The target was a PEGA domain-containing protein from Streptosporangiaceae, possibly a single domain of it: MPSLTIALEEGFSGEQVRILLDGEVVFDQADVRTRMQLGMARMLTVEVSPGTHRIQVQVTPQGEPVEMEIDPATAPVVRVSRDVGGLSISASDAPPRYL

The starting antibody Fv, numbered sequentially along each chain: VH: QVQLQESGPGLVKPSETLSLTCTVSGGSISSSNAHWGWIRQPPGKGLEWIGSIYNLVLPLYNPSLKSRVTISVDTSKNQFSLKMNSMTAADTAVYYCARVKILVAPGKIKEIEIYFEYWGQGTLVTVSS VL: QSALTQPPSVSGAPGQRVAISCTGSSANIGAGLSVHWYQQLPRTAPKLLIYGGNKRASGVPDRFSGSQSGTSASLVITGLQPEDEADYFCQSFDSDLMAAVFGTGTKVTVL

Co-folded model of the target and the binder:
Amino acid sequence: MPSLTIALEEGFSGEQVRILLDGEVVFDQADVRTRMQLGMARMLTVEVSPGTHRIQVQVTPQGEPVEMEIDPATAPVVRVSRDVGGLSISASDAPPRYL
Amino acid sequence: QVQLQESGPGLVKPSETLSLTCTVSGGSISSSNAHWGWIRQPPGKGLEWIGSIYNLVLPLYNPSLKSRVTISVDTSKNQFSLKMNSMTAADTAVYYCARVKILVAPGKIKEIEIYFEYWGQGTLVTVSS
Amino acid sequence: QSALTQPPSVSGAPGQRVAISCTGSSANIGAGLSVHWYQQLPRTAPKLLIYGGNKRASGVPDRFSGSQSGTSASLVITGLQPEDEADYFCQSFDSDLMAAVFGTGTKVTVL
């Protein structure tokens, strides 16, 4: 089974963060804080079935959630950051393979 | 089976930048869930993790070294590399490249944890005037 | 500067059992993070021996076994052989440092 890496990176200042995978809560923790030395709050992994999955990330109690669809076969890393405009989410594609 | 080989200068002057390359053979650096890293060992001493790069795109570095370390990948050459700025005598060590594995748990999110499945032979880097 | 502590040395006669302890903290082994073990023969690179606490890497004889509980782990070698004379390092991830951390190392001497 492929794995997905979720990096909670910049801009977290002690918030409650919830992550949903295909509609189910898989992470729900308070006090998520970016460590300035690392530029990272959390680096998480989860095994998933092959194919496309839907990831949603929320900062509670306030803030617009972000979501995206991701296929770990082509985009195994999801990056989540927070700034004055709210959460941002993006995928980091694997570099091209040689055939 | 995947094999790894370090290359680069064996002697570096103080304050200069170390540049090492790891060549991967017997497999693709881009293989699914591929992770790569660097560890060092001062002569006669223990092991220190320098950093790793996950899925070719996401680096994580030892906090004690982060300010002067960069790990990068060149998929066209099947190589990954280490740059370490501001070298001092304390950085004299054997440098190893390694294939990194992430432990995973089905259906449950977990904090990342890693181990080093295959190691290169190591290359001694001496920092001296 | 190591987050994991090992005895500096242990010794045994051929055929005997030796055990190597690896003591960590609540940020690593005590957080439920797995311990891995590496064998370093003289003048060679480390080689993975045990991963995930108790799983042997390919080609590792079953006289090597690993276990962990609480904040500690143990590597056991039964039927000690002369070729087992080496340095042994434990390794875990540390969630406070967000870093791989190695033990201080143990030299096994076969008498």

All structures and binding effects described here were computed, not measured.

Round 1 made the change heavy L58→P in CDR-H2, which was predicted to be severely damaging. The leucine had rested against target M43 and V77, and with proline the antibody could not be placed reliably. Proline offers less hydrophobic reach and restricts the backbone, so it may have both removed packing and bent the loop. The starting design remained the parent.

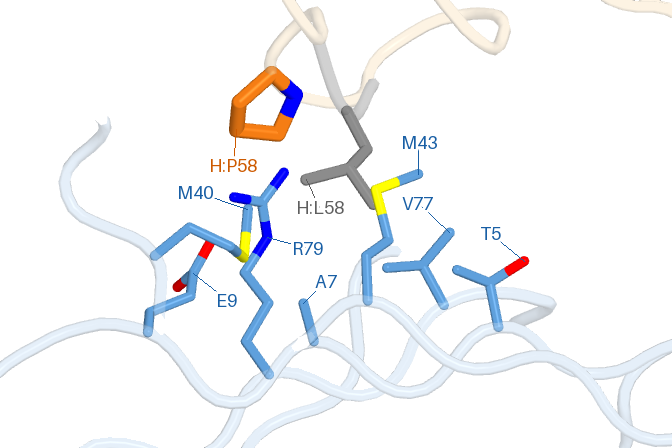
Heavy L58→P is overlaid on the parent's pose near target M43 and V77, with the old side chain gray, the new one orange and target residues blue. Each close-up shows one of several predicted models, with close polar atoms joined by dashes; the description keeps to bonds found in a majority of the models.

Round 2 paired heavy N33→W in CDR-H1 with heavy K110→T in CDR-H3, and the prediction was that the pair was highly damaging. Heavy N33 had only grazed target P2 and S3, while heavy K110 had formed a backbone-to-backbone hydrogen bond with target T45. No dependable complex emerged. Threonine can in principle make the same bond, so the contacts offered no clear cause.

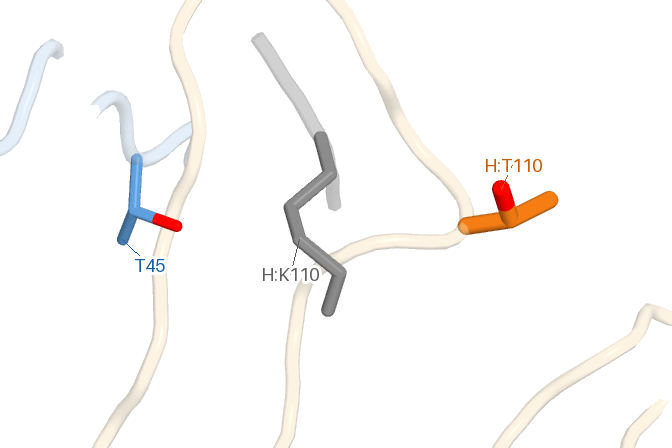
Heavy K110→T is overlaid on the parent's pose beside target T45.

In round 3, heavy N33→I alone was predicted to be severely damaging. The binding arrangement became uncertain, which the asparagine's faint contact with target P2 and S3 did not explain. Both replacements tried here were hydrophobic, so a small polar residue may have helped shape CDR-H1.

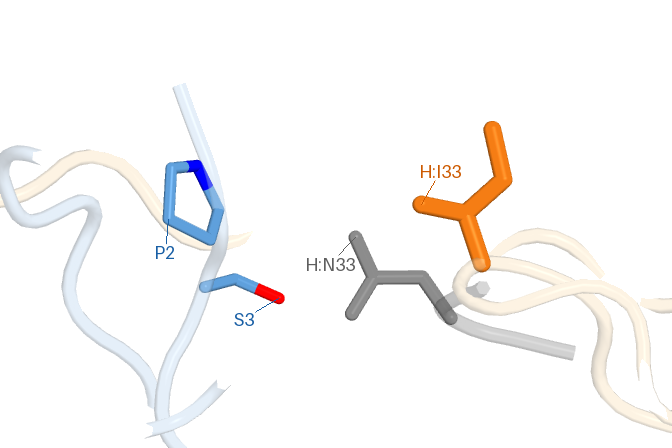
Heavy N33→I is overlaid on the parent's pose near target P2 and S3.

Round 4 combined heavy N55→H in CDR-H2 with light S95→K in CDR-L3 and was predicted to be advantageous. Histidine kept the asparagine's packing against target P76 and V77 and added a hydrogen bond to target T5, a plausible fit for a ring that both packs and bonds. The lysine preserved the serine's backbone hydrogen bond to target R35, while heavy V104 lost contact with target E47. Neither change was tested alone, and both entered the new parent.

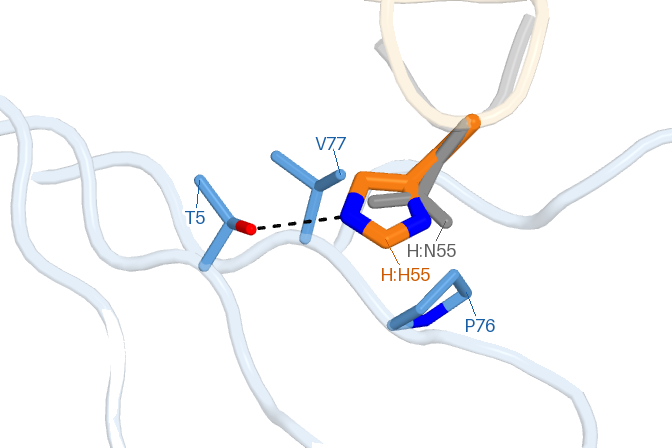
Heavy N55→H is shown with target T5, P76 and V77.

Heavy L58→P, L60→F and I109→T came together in round 5, with a strongly damaging predicted effect. In the parent, heavy L58 had touched target T5, M43 and V77, heavy L60 had met target M43, and heavy I109 in CDR-H3 had covered target V26, F27, L44 and V46. The variant had no credible placement. Threonine seemed a poor match for that hydrophobic patch, but the proline could have sufficed, as in round 1.

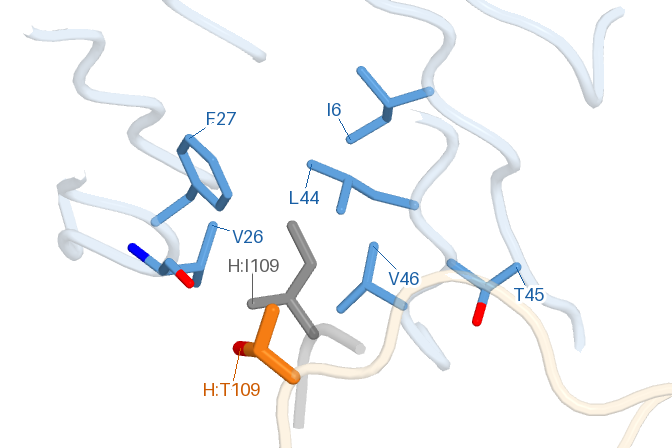
Heavy I109→T is overlaid on the parent's pose among target V26, F27, L44 and V46.

Round 6 tried heavy V57→M in CDR-H2, predicted to be very damaging. The valine's backbone had hydrogen-bonded to target R79, and no reliable complex was found with methionine. Since that bond needed no particular side chain, valine's compact, branched shape may have mattered for fit or loop conformation.

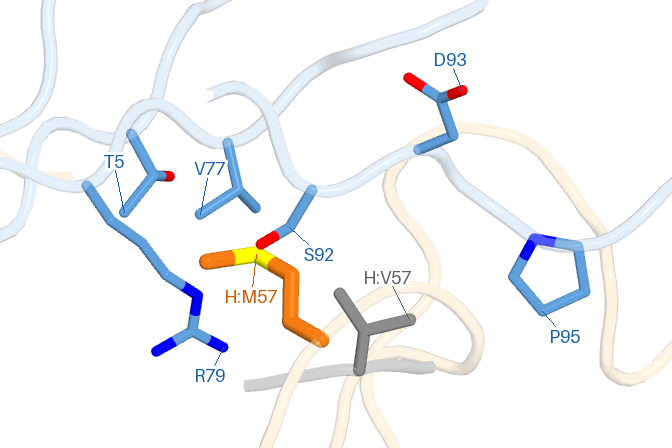
Heavy V57→M is overlaid on the parent's pose near target V77, R79 and S92.

For round 7, light M98→Y in CDR-L3 was predicted to be advantageous. Methionine had lain against target L38, M40 and R42. Tyrosine contacted target R35, L38, R42 and M43 and hydrogen-bonded to the M43 backbone, suggesting that a broad ring with a polar tip suited this mixed surface. Elsewhere, heavy V104 regained target E47 and heavy G107 formed a backbone bond with it, while light D96 lost its backbone bond to target R35. This variant became the parent.

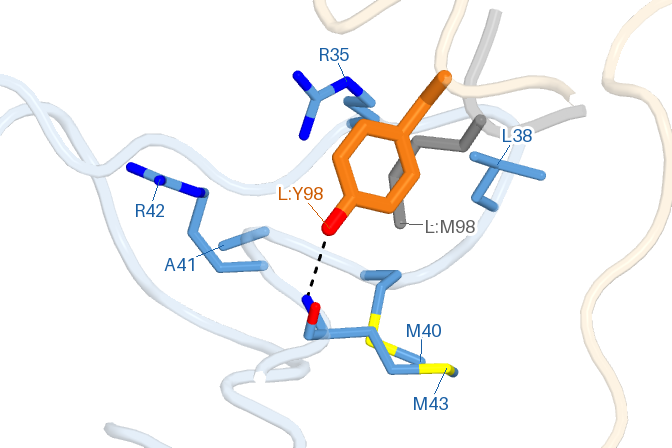
Light M98→Y is shown with target R35, L38, M40, R42 and M43.

Round 8 introduced heavy L103→I in CDR-H3 and was predicted to be severely damaging. The leucine had scarcely reached target T45, yet the variant could not be positioned with confidence. Direct contacts did not account for this, although branching closer to the backbone might have disturbed the loop.

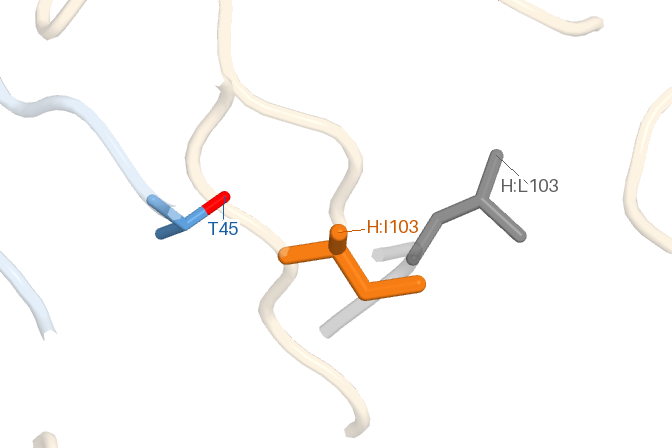
Heavy L103→I is overlaid on the parent's pose beside target T45.

Round 9 joined heavy V57→M, heavy P106→R and light Y98→W, a set predicted to be highly damaging. At stake were heavy V57's bond to target R79, heavy P106's glancing contact with target E47 from CDR-H3, and light Y98's packing and bond at target M43. The new contacts were too uncertain to read. Because the methionine had been damaging alone, the round said little about arginine or tryptophan.

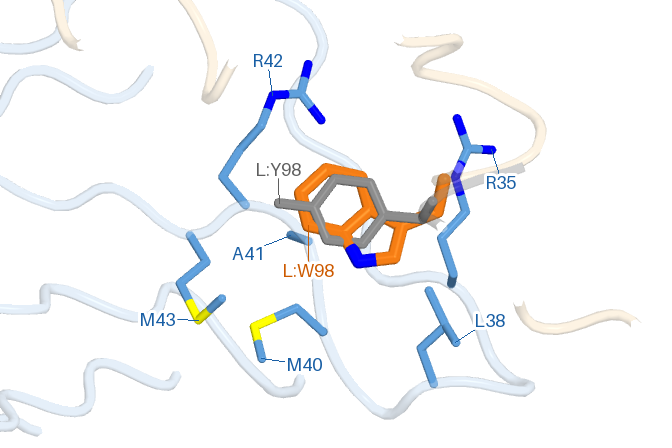
Light Y98→W is shown with target R35, L38, R42 and M43.

In round 10, heavy L56→V, Y61→N and E111→S were together predicted to be strongly damaging. In CDR-H2, heavy L56 had leaned on target P95 and heavy Y61 had brushed target L38. In CDR-H3, heavy E111 had formed a salt bridge with target R42. No trustworthy arrangement remained. A short, neutral serine could not have kept the charge pair, but its share of the loss was not isolated.

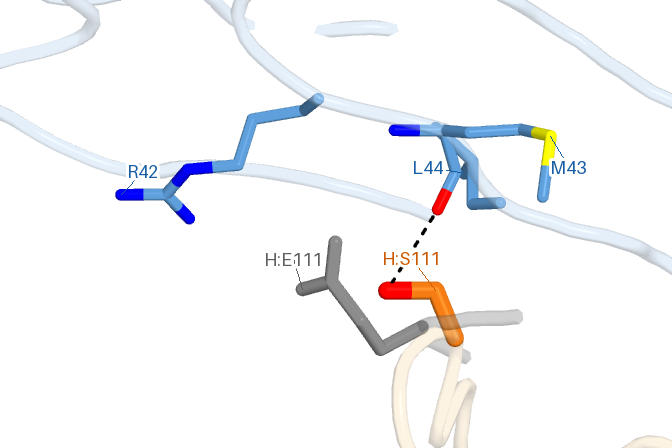
Heavy E111→S is shown with target R42, M43 and L44.

Heavy L58→F and K110→N made up round 11, and the predicted effect was very damaging. The parent had used these positions to pack against target M43 and V77 and to bond with the target T45 backbone, whereas the variant lacked a dependable placement. The larger ring or asparagine's weaker preference for strands could have contributed.

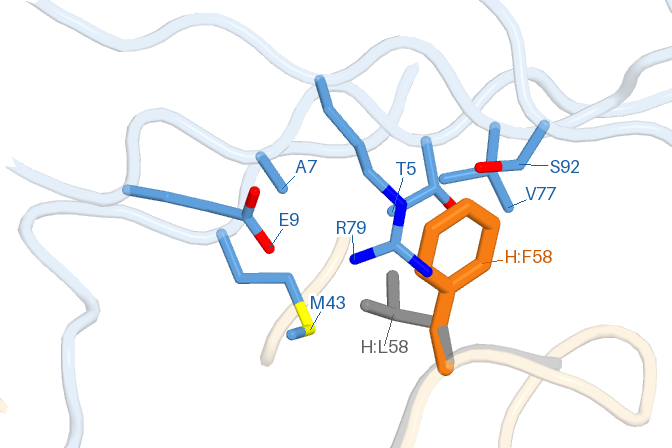
Heavy L58→F is overlaid on the parent's pose near target M43, V77 and R79.

Round 12 tested heavy Y61→N by itself, and it was predicted to be severely damaging. Both residues only skimmed target L38, although heavy I112 in CDR-H3 lost its packing against target T45. So small a difference hardly explained the outcome, and the tyrosine may instead have supported the antibody's own structure. This change could also have accounted for round 10.

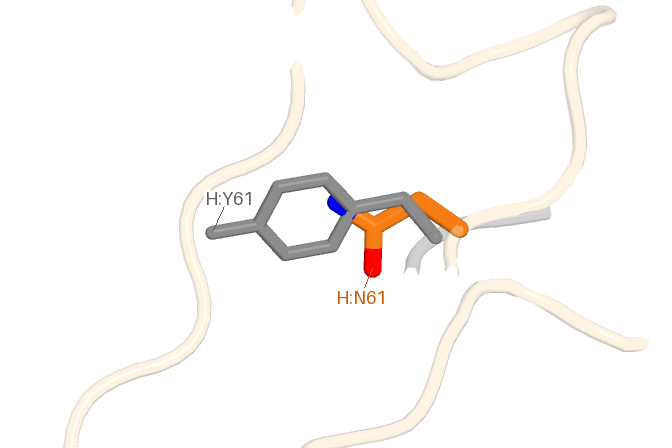
Heavy Y61→N is shown with no target residue close enough to draw.

Round 13 made heavy V57→Y, which was predicted to be highly damaging. Where valine had bonded through its backbone to target R79, tyrosine gave no reliable binding geometry. Together with the methionine result, this suggested that larger side chains, flexible or aromatic, fitted poorly here.

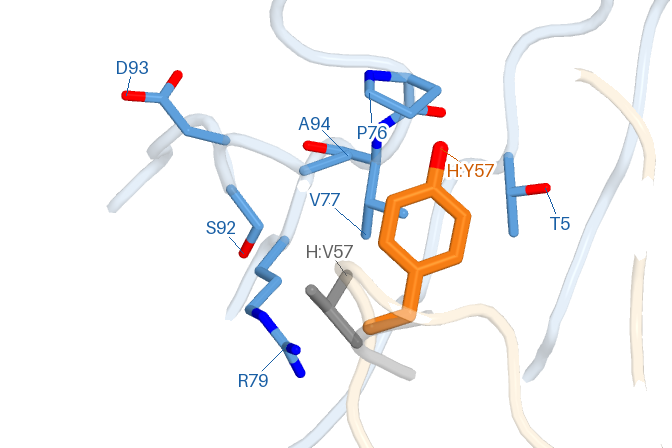
Heavy V57→Y is overlaid on the parent's pose near target V77, R79, S92 and A94.

The changes in round 14, heavy L58→F and G107→D, were predicted to be damaging, though less so than those of round 11. Phenylalanine kept target M43 and V77 and also reached A7, M40 and R79, while aspartate retained the glycine's backbone bond to target E47. However, heavy V57 lost its bond to target R79, and framework residue heavy K66 traded packing against target Q37 and L38 for a bond to the L38 backbone. The ring may have displaced CDR-H2, or the aspartate may have been repelled by target E47. The round 7 design stayed the parent.

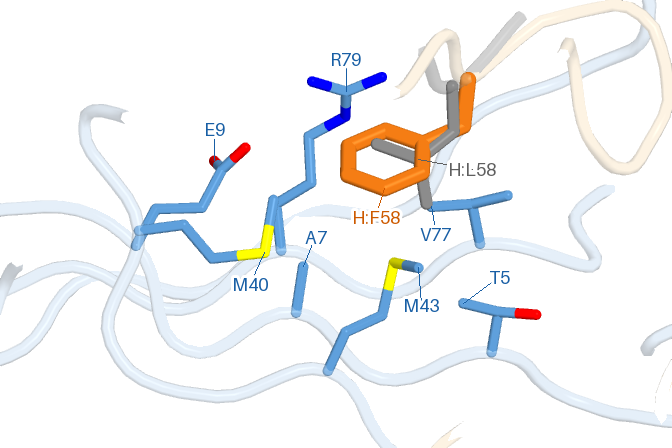
Heavy L58→F is shown with target A7, M40, M43, V77 and R79.

Round 15 coupled heavy Y54→R in CDR-H2 with light K95→H and was predicted to be strongly damaging. The tyrosine had packed against target M43, and the lysine had made a backbone bond to target R35 while sitting near the like-charged target R42. The variant's placement was unresolved. Putting a charge beside hydrophobic target M43 might have outweighed any relief from removing the lysine, but the two effects were not separated.

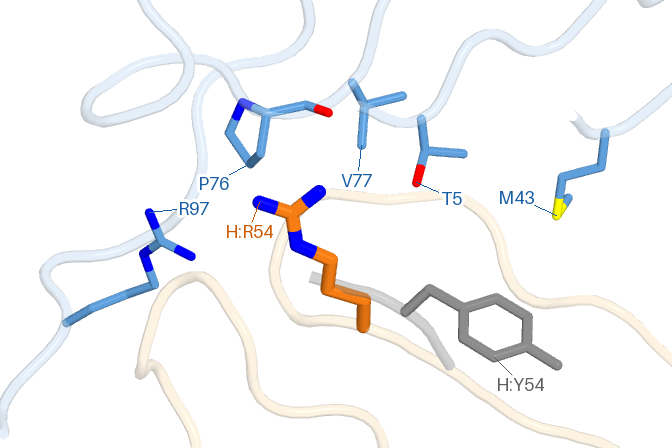
Heavy Y54→R is overlaid on the parent's pose near target T5, M43 and V77.

Round 16 brought heavy Y54→L, heavy I112→L and light Y98→I, a combination predicted to be advantageous. Heavy L54 made no lasting target contact, giving up the tyrosine's hold on target M43. Heavy L112 kept the backbone bond and packing with target M43 but no longer met T45. Light I98 sat against target L38, M40 and M43, without the tyrosine's hydrogen bond or arginine contacts.

Elsewhere, heavy K66 bonded to the target L38 backbone and light D96 recovered its backbone bond to target R35. Heavy V57, L60 and K66 lost their respective contacts with target R79, M43 and Q37. Aliphatic side chains may have settled better around the target's methionines, but no single change could be credited. All three were carried forward.

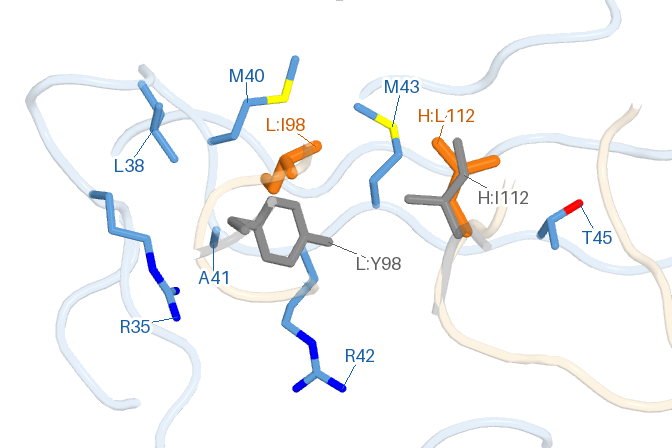
Light Y98→I and heavy I112→L are shown with target L38, M40, M43 and T45.

The round 16 design was the best overall, predicted to be far better than the start. It carried heavy Y54→L, N55→H and I112→L with light S95→K and M98→I: VH: QVQLQESGPGLVKPSETLSLTCTVSGGSISSSNAHWGWIRQPPGKGLEWIGSILHLVLPLYNPSLKSRVTISVDTSKNQFSLKMNSMTAADTAVYYCARVKILVAPGKIKELEIYFEYWGQGTLVTVSS VL: QSALTQPPSVSGAPGQRVAISCTGSSANIGAGLSVHWYQQLPRTAPKLLIYGGNKRASGVPDRFSGSQSGTSASLVITGLQPEDEADYFCQSFDKDLIAAVFGTGTKVTVL

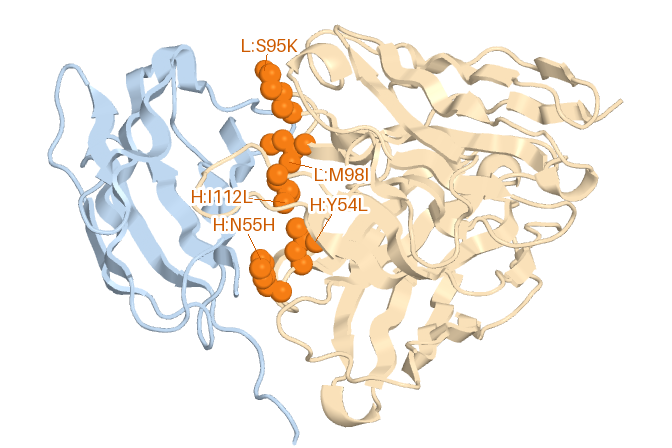
The whole final complex is shown with the target pale blue, the binder pale orange and the side chains that differ from the start as orange spheres.

The predictions favored a binder that paired its CDR-H3 backbone with the target's strand, through heavy 110 at target T45 and heavy 112 at target M43. Beside that pairing, the best design kept hydrophobic heavy I109 over target V26, F27, L44 and V46, and acidic heavy E111 against target R42. In CDR-H2, the favored set was histidine at heavy 55 near target T5, compact valine at heavy 57 and leucine at heavy 58 against target V77. Light 98 suited tyrosine or, alongside leucines at heavy 54 and 112, isoleucine against target L38 and M43. Acidic light D96 completed that side with a salt bridge to target R35.

The predictions argued against proline at heavy 58, larger residues at heavy 57, isoleucine at heavy 33 or 103, and asparagine at heavy 61, even though the last three positions hardly met the target. Phenylalanine at heavy 58, arginine at heavy 54 and replacements at heavy 109 to 111 were disfavored only in combinations, so the case for avoiding them was weaker.